# A nanobody against a DndE family protein

The target is a DndE family protein from Erysipelotrichales.

Target sequence: MVQRIKISNKATDYLDKMQNKLHLSSKAAILRICISLSLNDSTLLNGTFLYDNNNGFDISLDTLFGDYSVFFEGLIKNHYKKEMTDKEYVEQVIGHIERGIVILYGEFATTNTTHELIKRLVDDYR

Starting nanobody, numbered sequentially rather than by an antibody scheme: QVQLQESGGGLVQAGGSLRLSCAASERISSLGAIGWFRQGPGKEREFAAAILLFVDFTYYADSVKGRFTISRDNDKNTVYLQMNSLKPDDTAVYYCAALRSARLSLLSNPSGYDYWGQGTQVTVSS

Structure prediction before any mutation:
């Protein structure tokens, strides 16, 4: 059975705006960047990012991660340093997307390509 | 745990080209990034190029930008460094390294990389 996630309407709006301007073919790639940015913050997620009633963009975990599912599962579970149920894991994926997309959208306004956006994030977080 | 093996080094005339390979002992889709670093005679090890694997983003040091191109072949678990327009200053031992983290701030930082190859010598004659 393939697990699915939904993100908030606000996160969906950010995602759509970034995909349109950045000429990306894949929303999944943007969402993977979002998770990586959120995990760069050592602070554990708070309740603000752990919504249980989202109505926005819907994607399966298989499509979201593709070949990278083992990599991201390892990062998320290691970030919390404890065992995690499948439900808890899905909640953390959503939460890391929600936190990360705010960070990414904040950098978005000054860039025209995915390469420029990521380079800015690499340079700014040195 | 991952083993990295560089190959493709050698002697080349200034203006020439070489392609380096970094073969990984596991699927590169389980890694966050592969980076190339180099150490010239009497110099500190310095960043040359990296690929952020989960979004296929490439990042280059200013000294090699436009001349070096990093690429990957997932089926062969290999990352390549195509080096064109080589100069005597490019003479160095070239190391590939693997980053299991998704932290973008570590992409150009050798201290952040978890696993290292043994290096391959590149010598550019004038």
């Amino acid at each position: 059975m393939v697990q699915r996630i939904k993100i908030s309407n606000k996160a969906t709006d950010y995602l759509d705006k970034m995909q349109n301007k950045l000429h990306l073919s894949s929303k999944a790639a943007i969402l993977r960047i979002c998770i990586s940015l959120s995990l760069n913050d050592s602070t554990l997620l708070n309740g603000t990012f752990l919504y249980d009633n989202n109505n926005g963009f819907d994607i399966s975990l298989d499509t979201l991660f593709g070949d990278y599912s083992v990599f991201f599962e390892g990062l998320i579970k290691n970030h919390y340093k404890k065992e995690m149920t499948d439900k808890e894991y899905v909640e953390q994926v959503i939460g890391h997307i929600e936190r990360g997309i705010v960070i990414l959208y904040g950098e978005f306004a000054t860039t025209n390509t995915t390469h420029e956006l990521i380079k800015r994030l690499v340079d700014d977080y040195r | 745990q991952v083993q990295l093996q560089e190959s493709g080094g050698g002697l080349v005339q200034a203006g020439g080209s070489l392609r380096l390979s970094c073969a990984a002992s596991e699927r590169i889709s389980s890694l966050g990034a592969i980076g190339w670093f180099r150490q010239g005679p009497g110099k500190e090890r310095e960043f040359a190029a990296a690929i952020l694997l989960f979004v296929d983003f490439t990042y280059y040091a200013d000294s090699v930008k436009g001349r070096f191109t990093i690429s990957r072949d997932n089926d062969k678990n290999t990352v390549y460094l195509q080096m064109n327009s080589l100069k005597p200053d490019d003479t160095a031992v070239y190391y590939c390294a693997a980053l299991r983290s998704a932290r973008l701030s570590l992409l150009s930082n050798p201290s952040g990389y978890d696993y290292w190859g043994q290096g391959t010598q590149v010598t550019v004659s004038s």

Every structure and binding outcome here is a prediction, with no measurement behind it.

## CDR1 and CDR3

Q: What does G32E in the binder's CDR1 do?

A: It is predicted to be very harmful. G32 only grazes target F71, and with glutamate there the binder cannot be placed reliably. A larger, charged side chain may be hard to fit beside that ring. The starting design remains the parent sequence.

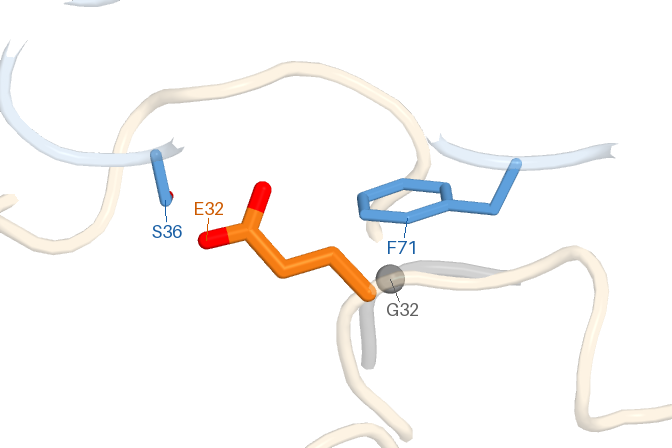
G32E near target S36 and F71, with the old side chain gray, the new one orange and target residues blue. Each close-up shows one of several predicted models, with close polar atoms joined by dashes; the description keeps to bonds found in a majority of the models.

Q: How does the binder fare with S30G/L107H, in CDR1 and CDR3?

A: Predicted affinity is lower, so both mutations are dropped. S30 lightly contacts target F71, as L107 does target V122, and the mutant's position is uncertain. A looser loop or a polar ring beside valine could be responsible, but their effects cannot be separated.

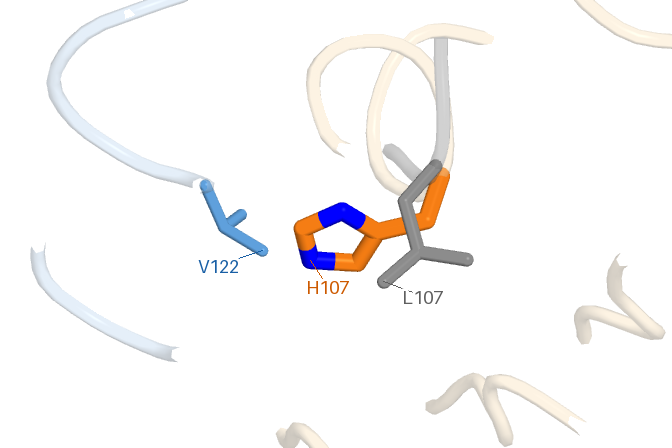
L107H beside target V122.

Q: What follows from L104I in the binder's CDR3?

A: The calculation favors it, and I104 enters the parent sequence. Leucine rests against target L37 and L121, isoleucine against L121 only. Elsewhere, binder F57 gains contact with target T114, while binder Y59 meets target H115 and loses its hydrogen bond to target D123. The earlier branching of isoleucine may shift how the binder sits, though the local contacts do not explain the gain.

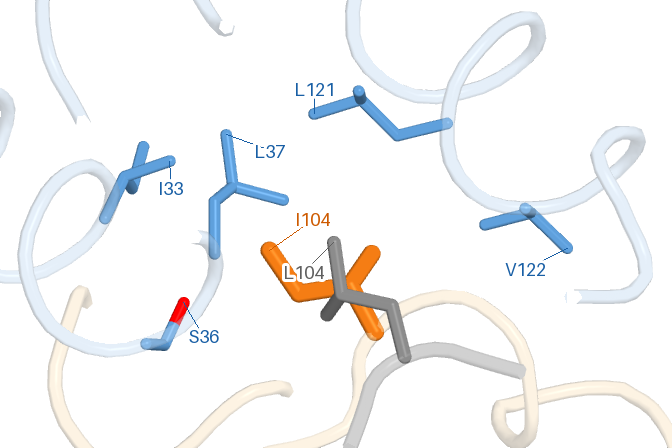
L104I among target I33, L37, L121 and V122.

## The loops facing the target's helices

Q: What is the effect of F54Y/A102G, in the binder's CDR2 and CDR3?

A: The pair is predicted to be harmless but no better, and is not kept. Y54 preserves phenylalanine's contacts with target R32, S36, Y68, F71 and F72 and adds a hydrogen bond to S36. G102 gives up alanine's packing against target S36 and F71, while binder I104 reaches target L37. Gains and losses may cancel.

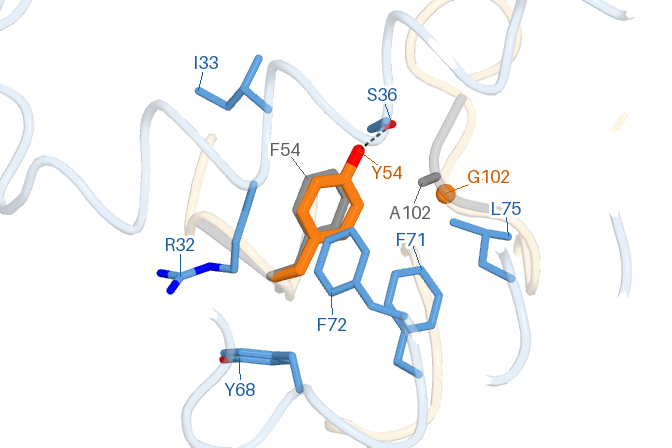
F54Y/A102G with target R32, S36, Y68, F71 and F72.

Q: How does V55R in the binder's CDR2 compare with the parent sequence?

A: It is strongly disfavored by the calculation, and valine stays. V55 lies against target A29 and I33, whereas the mutant has no dependable placement. This small nonpolar patch probably cannot accommodate a long, charged side chain.

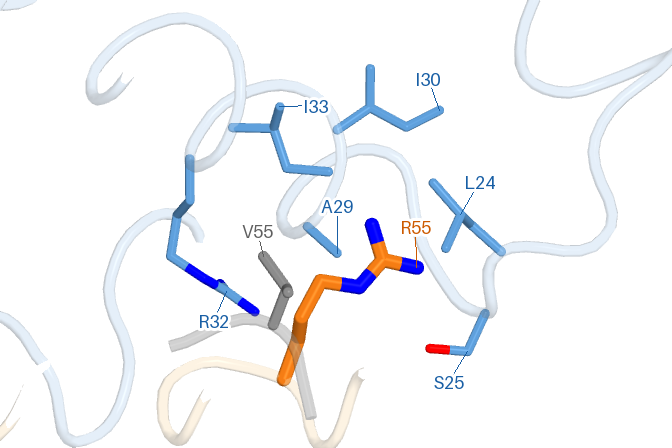
V55R laid onto the earlier design's pose, near target A29, R32 and I33.

Q: What happens with I104M in the binder's CDR3?

A: The predicted effect is negative, so isoleucine remains. Methionine still meets target L121, but the contacts of binder F57 with target T114 and binder Y59 with target H115 disappear. Both arrived with I104, suggesting that its compact shape helps position the rest of the binder.

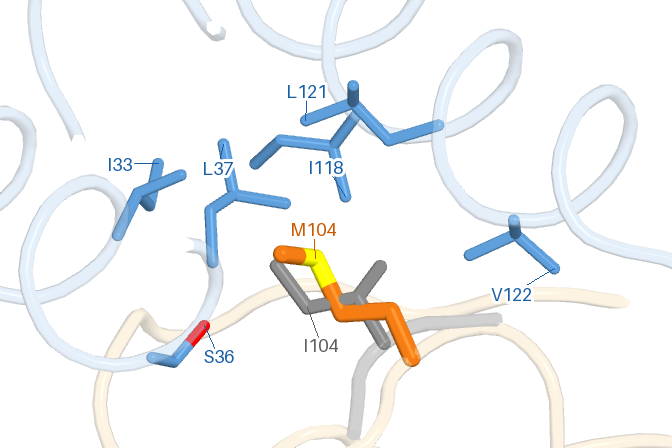
I104M among target I33, L37, I118 and L121.

Q: What does S29M/V55L, in the binder's CDR1 and CDR2, do?

A: Predicted affinity is much lower, and neither mutation is kept. In the parent sequence, S29 sits against target loop residues D67 and Y68, and V55 against target A29 and I33. No reliable complex emerges for the mutant. Both side chains grow, so crowding at either site is plausible.

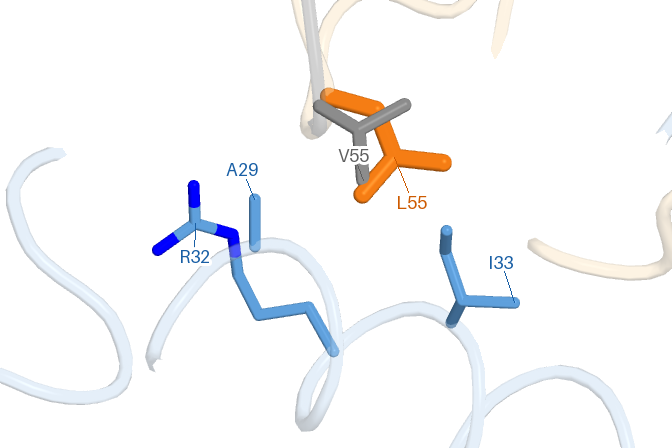
V55L beside target A29, R32 and I33.

Q: How is R103N in the binder's CDR3 judged?

A: It is predicted to be helpful and joins the parent sequence. Arginine simply leans against target N40, while asparagine keeps that contact and adds a hydrogen bond. Amides can both donate and accept hydrogen bonds, so the shorter, neutral side chain may be a better partner for N40.

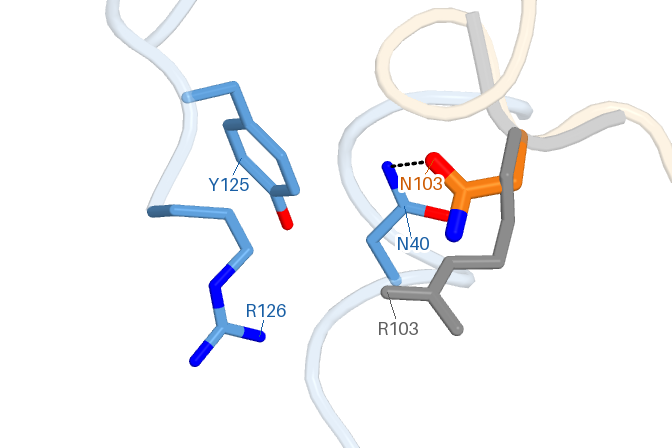
R103N with target N40, Y125 and R126.

## CDR2

Q: What comes of L53R in the binder?

A: The predicted effect is strongly negative, and leucine is retained. The L53 backbone hydrogen-bonds to target Y68, but R53 makes no lasting contact with the target. Binder S29 also leaves target D67 and Y68, and binder framework residue R72 loses its hydrogen bond to Y68. A side chain can apparently matter even where the backbone makes the contact, perhaps by holding the loop in shape.

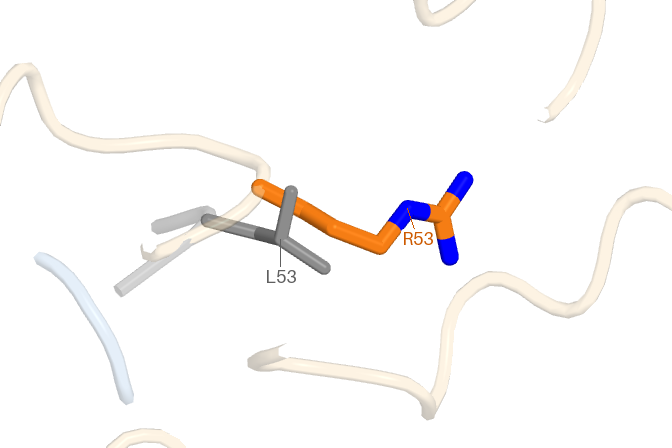
L53R with the old binder laid onto the new pose and no target residue close enough to draw.

Q: How does the binder respond to F54I?

A: The calculation heavily disfavors it, so F54 stays. Isoleucine keeps the backbone hydrogen bond to target R32 and still meets target Y68, F71 and F72, but loses the packing against R32 and S36. A new hydrogen bond from binder K65 to target H115 does not compensate. Spanning this pocket seems to take an aromatic ring, consistent with the tolerated Y54 mutant.

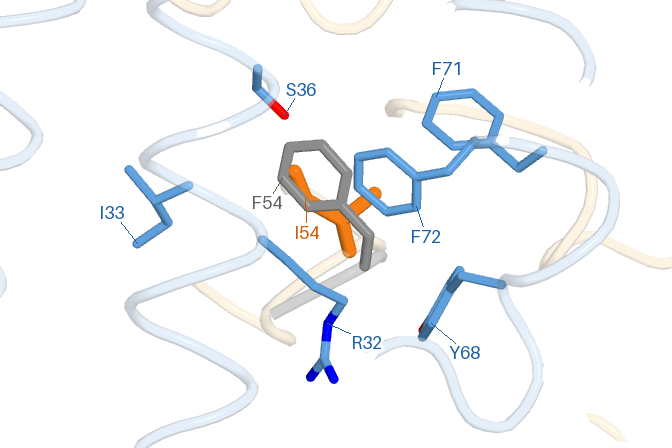
F54I among target R32, S36, Y68, F71 and F72.

Q: What does F57L in the binder do?

A: Predicted affinity is about unchanged, and the parent sequence stands. F57 contacts target T114, H115 and I118, while leucine holds only I118, and binder K65 gains a hydrogen bond to H115. Nonpolar contact with I118 may supply much of what this position contributes.

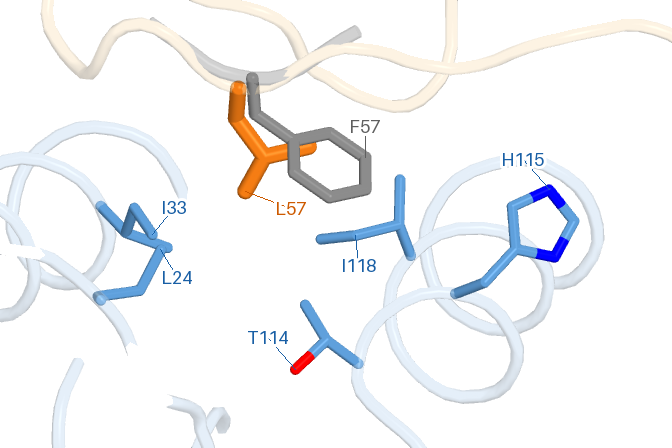
F57L near target T114, H115 and I118.

Q: What does F57S in the binder do?

A: This mutation is predicted to be harmful and is dropped. Serine only skims target T114 and I118, where phenylalanine fits closely. Set beside leucine, it suggests that the site needs nonpolar bulk.

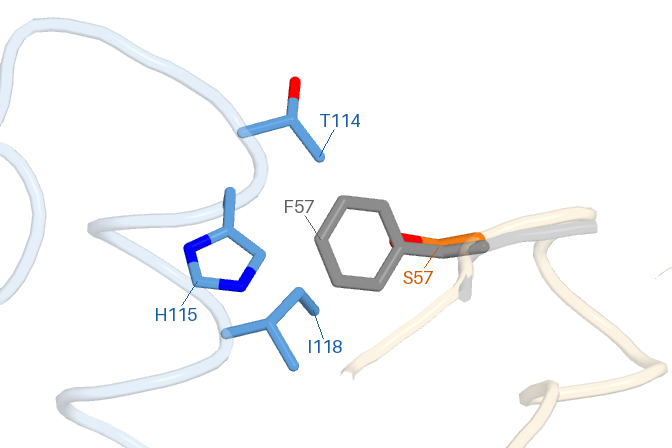
F57S near target T114, H115 and I118.

## Contacts across the three CDRs

Q: How does V55T/S105G, in the binder's CDR2 and CDR3, fare?

A: Predicted affinity is higher, and both mutations pass into the parent sequence. Threonine, close to valine in shape, keeps the contacts with target A29 and I33. S105 brushes target L121, V122 and Y125, and G105 is similarly peripheral near V122, Y125 and R126. Binder F57 gains contact with target A29. Glycine may relax CDR3, or threonine may adjust CDR2, but neither can be credited alone.

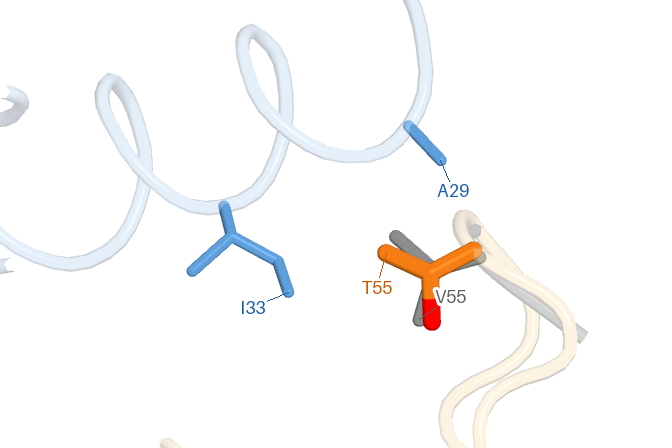
V55T beside target A29 and I33.

Q: What is the result of F57Q/Y59F in the binder's CDR2?

A: The pair is predicted to be very harmful and is discarded. In the parent sequence, F57 now covers target L24, A29, I33, T114 and I118, and Y59 lies along target H115, I118, K119 and V122. The mutant cannot be positioned with confidence. Polar glutamine in a largely nonpolar site is a likely cause, though losing the tyrosine hydroxyl may also matter.

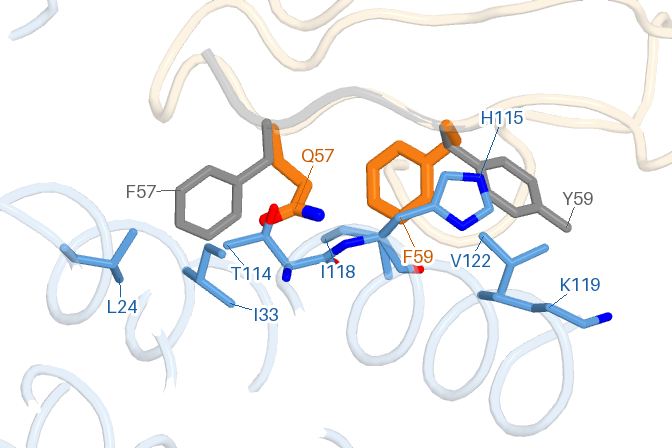
F57Q/Y59F laid onto the earlier design's pose, near target T114, H115, I118, K119 and V122.

Q: What happens with S29N/S101M, in the binder's CDR1 and CDR3?

A: The calculation strongly disfavors this mutant, leaving the parent sequence unchanged. S29 adjoins target D67 and Y68, and S101 just reaches target F71. The mutant's binding arrangement is unresolved, so its contacts offer no explanation. Either site may lack room for more than serine.

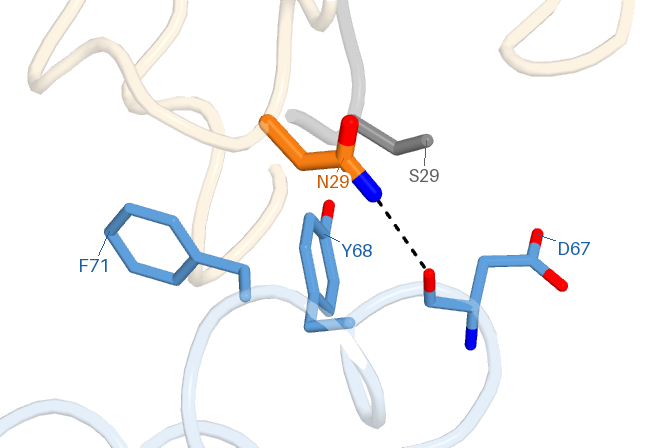
S29N with target D67, Y68 and F71.

Q: How does F57T in the binder's CDR2 compare?

A: Predicted affinity is far lower, and F57 is kept. The ring bridges target L24, A29 and I33 on one side and T114 and I118 on the other, and with threonine no trustworthy complex is found. Threonine is probably too short and polar to fill that gap.

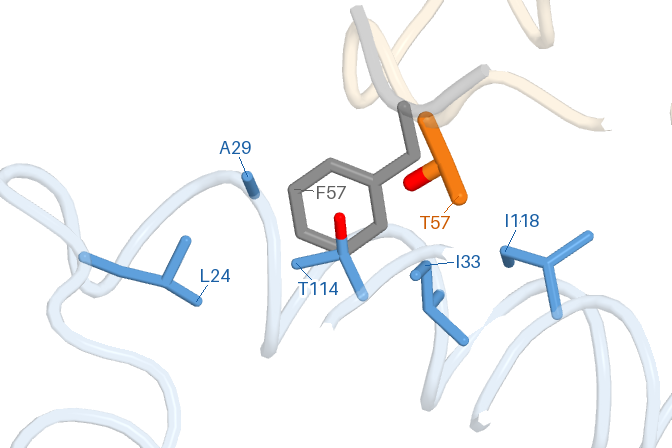
F57T laid onto the earlier design's pose, among target L24, A29, I33, T114 and I118.

## The whole interface

The best design carries V55T/R103N/L104I/S105G. Its predicted affinity is far higher than that of the starting nanobody, and its interface is modelled with confidence.

Final sequence: QVQLQESGGGLVQAGGSLRLSCAASERISSLGAIGWFRQGPGKEREFAAAILLFTDFTYYADSVKGRFTISRDNDKNTVYLQMNSLKPDDTAVYYCAALRSANIGLLSNPSGYDYWGQGTQVTVSS

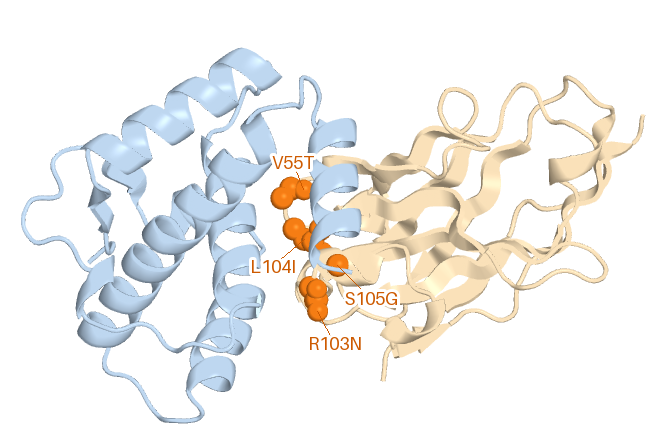
The final complex, with the target pale blue, the binder pale orange and side chains that differ from the start as orange spheres.

The predictions favor an interface carried by the binder's CDR2. Position 54 suits an aromatic ring between target R32, S36, Y68, F71 and F72. Position 57 suits a large nonpolar residue against target I118, with leucine comparable to phenylalanine in an earlier parent sequence. Position 55 suits a small branched residue, threonine or valine, against target A29 and I33. Binder Y59 lines the target helix from H115 to V122, while binder S29, L53 and R72 hold target Y68.

In the binder's CDR3, the predictions favor asparagine at 103, hydrogen-bonded to target N40, and isoleucine over leucine or methionine at 104, against target L121.

They disfavor glutamate at binder position 32, arginine at 53 or 55, isoleucine at 54 and small polar residues at 57. Larger residues at 29 also look risky, although they appear only alongside other mutations.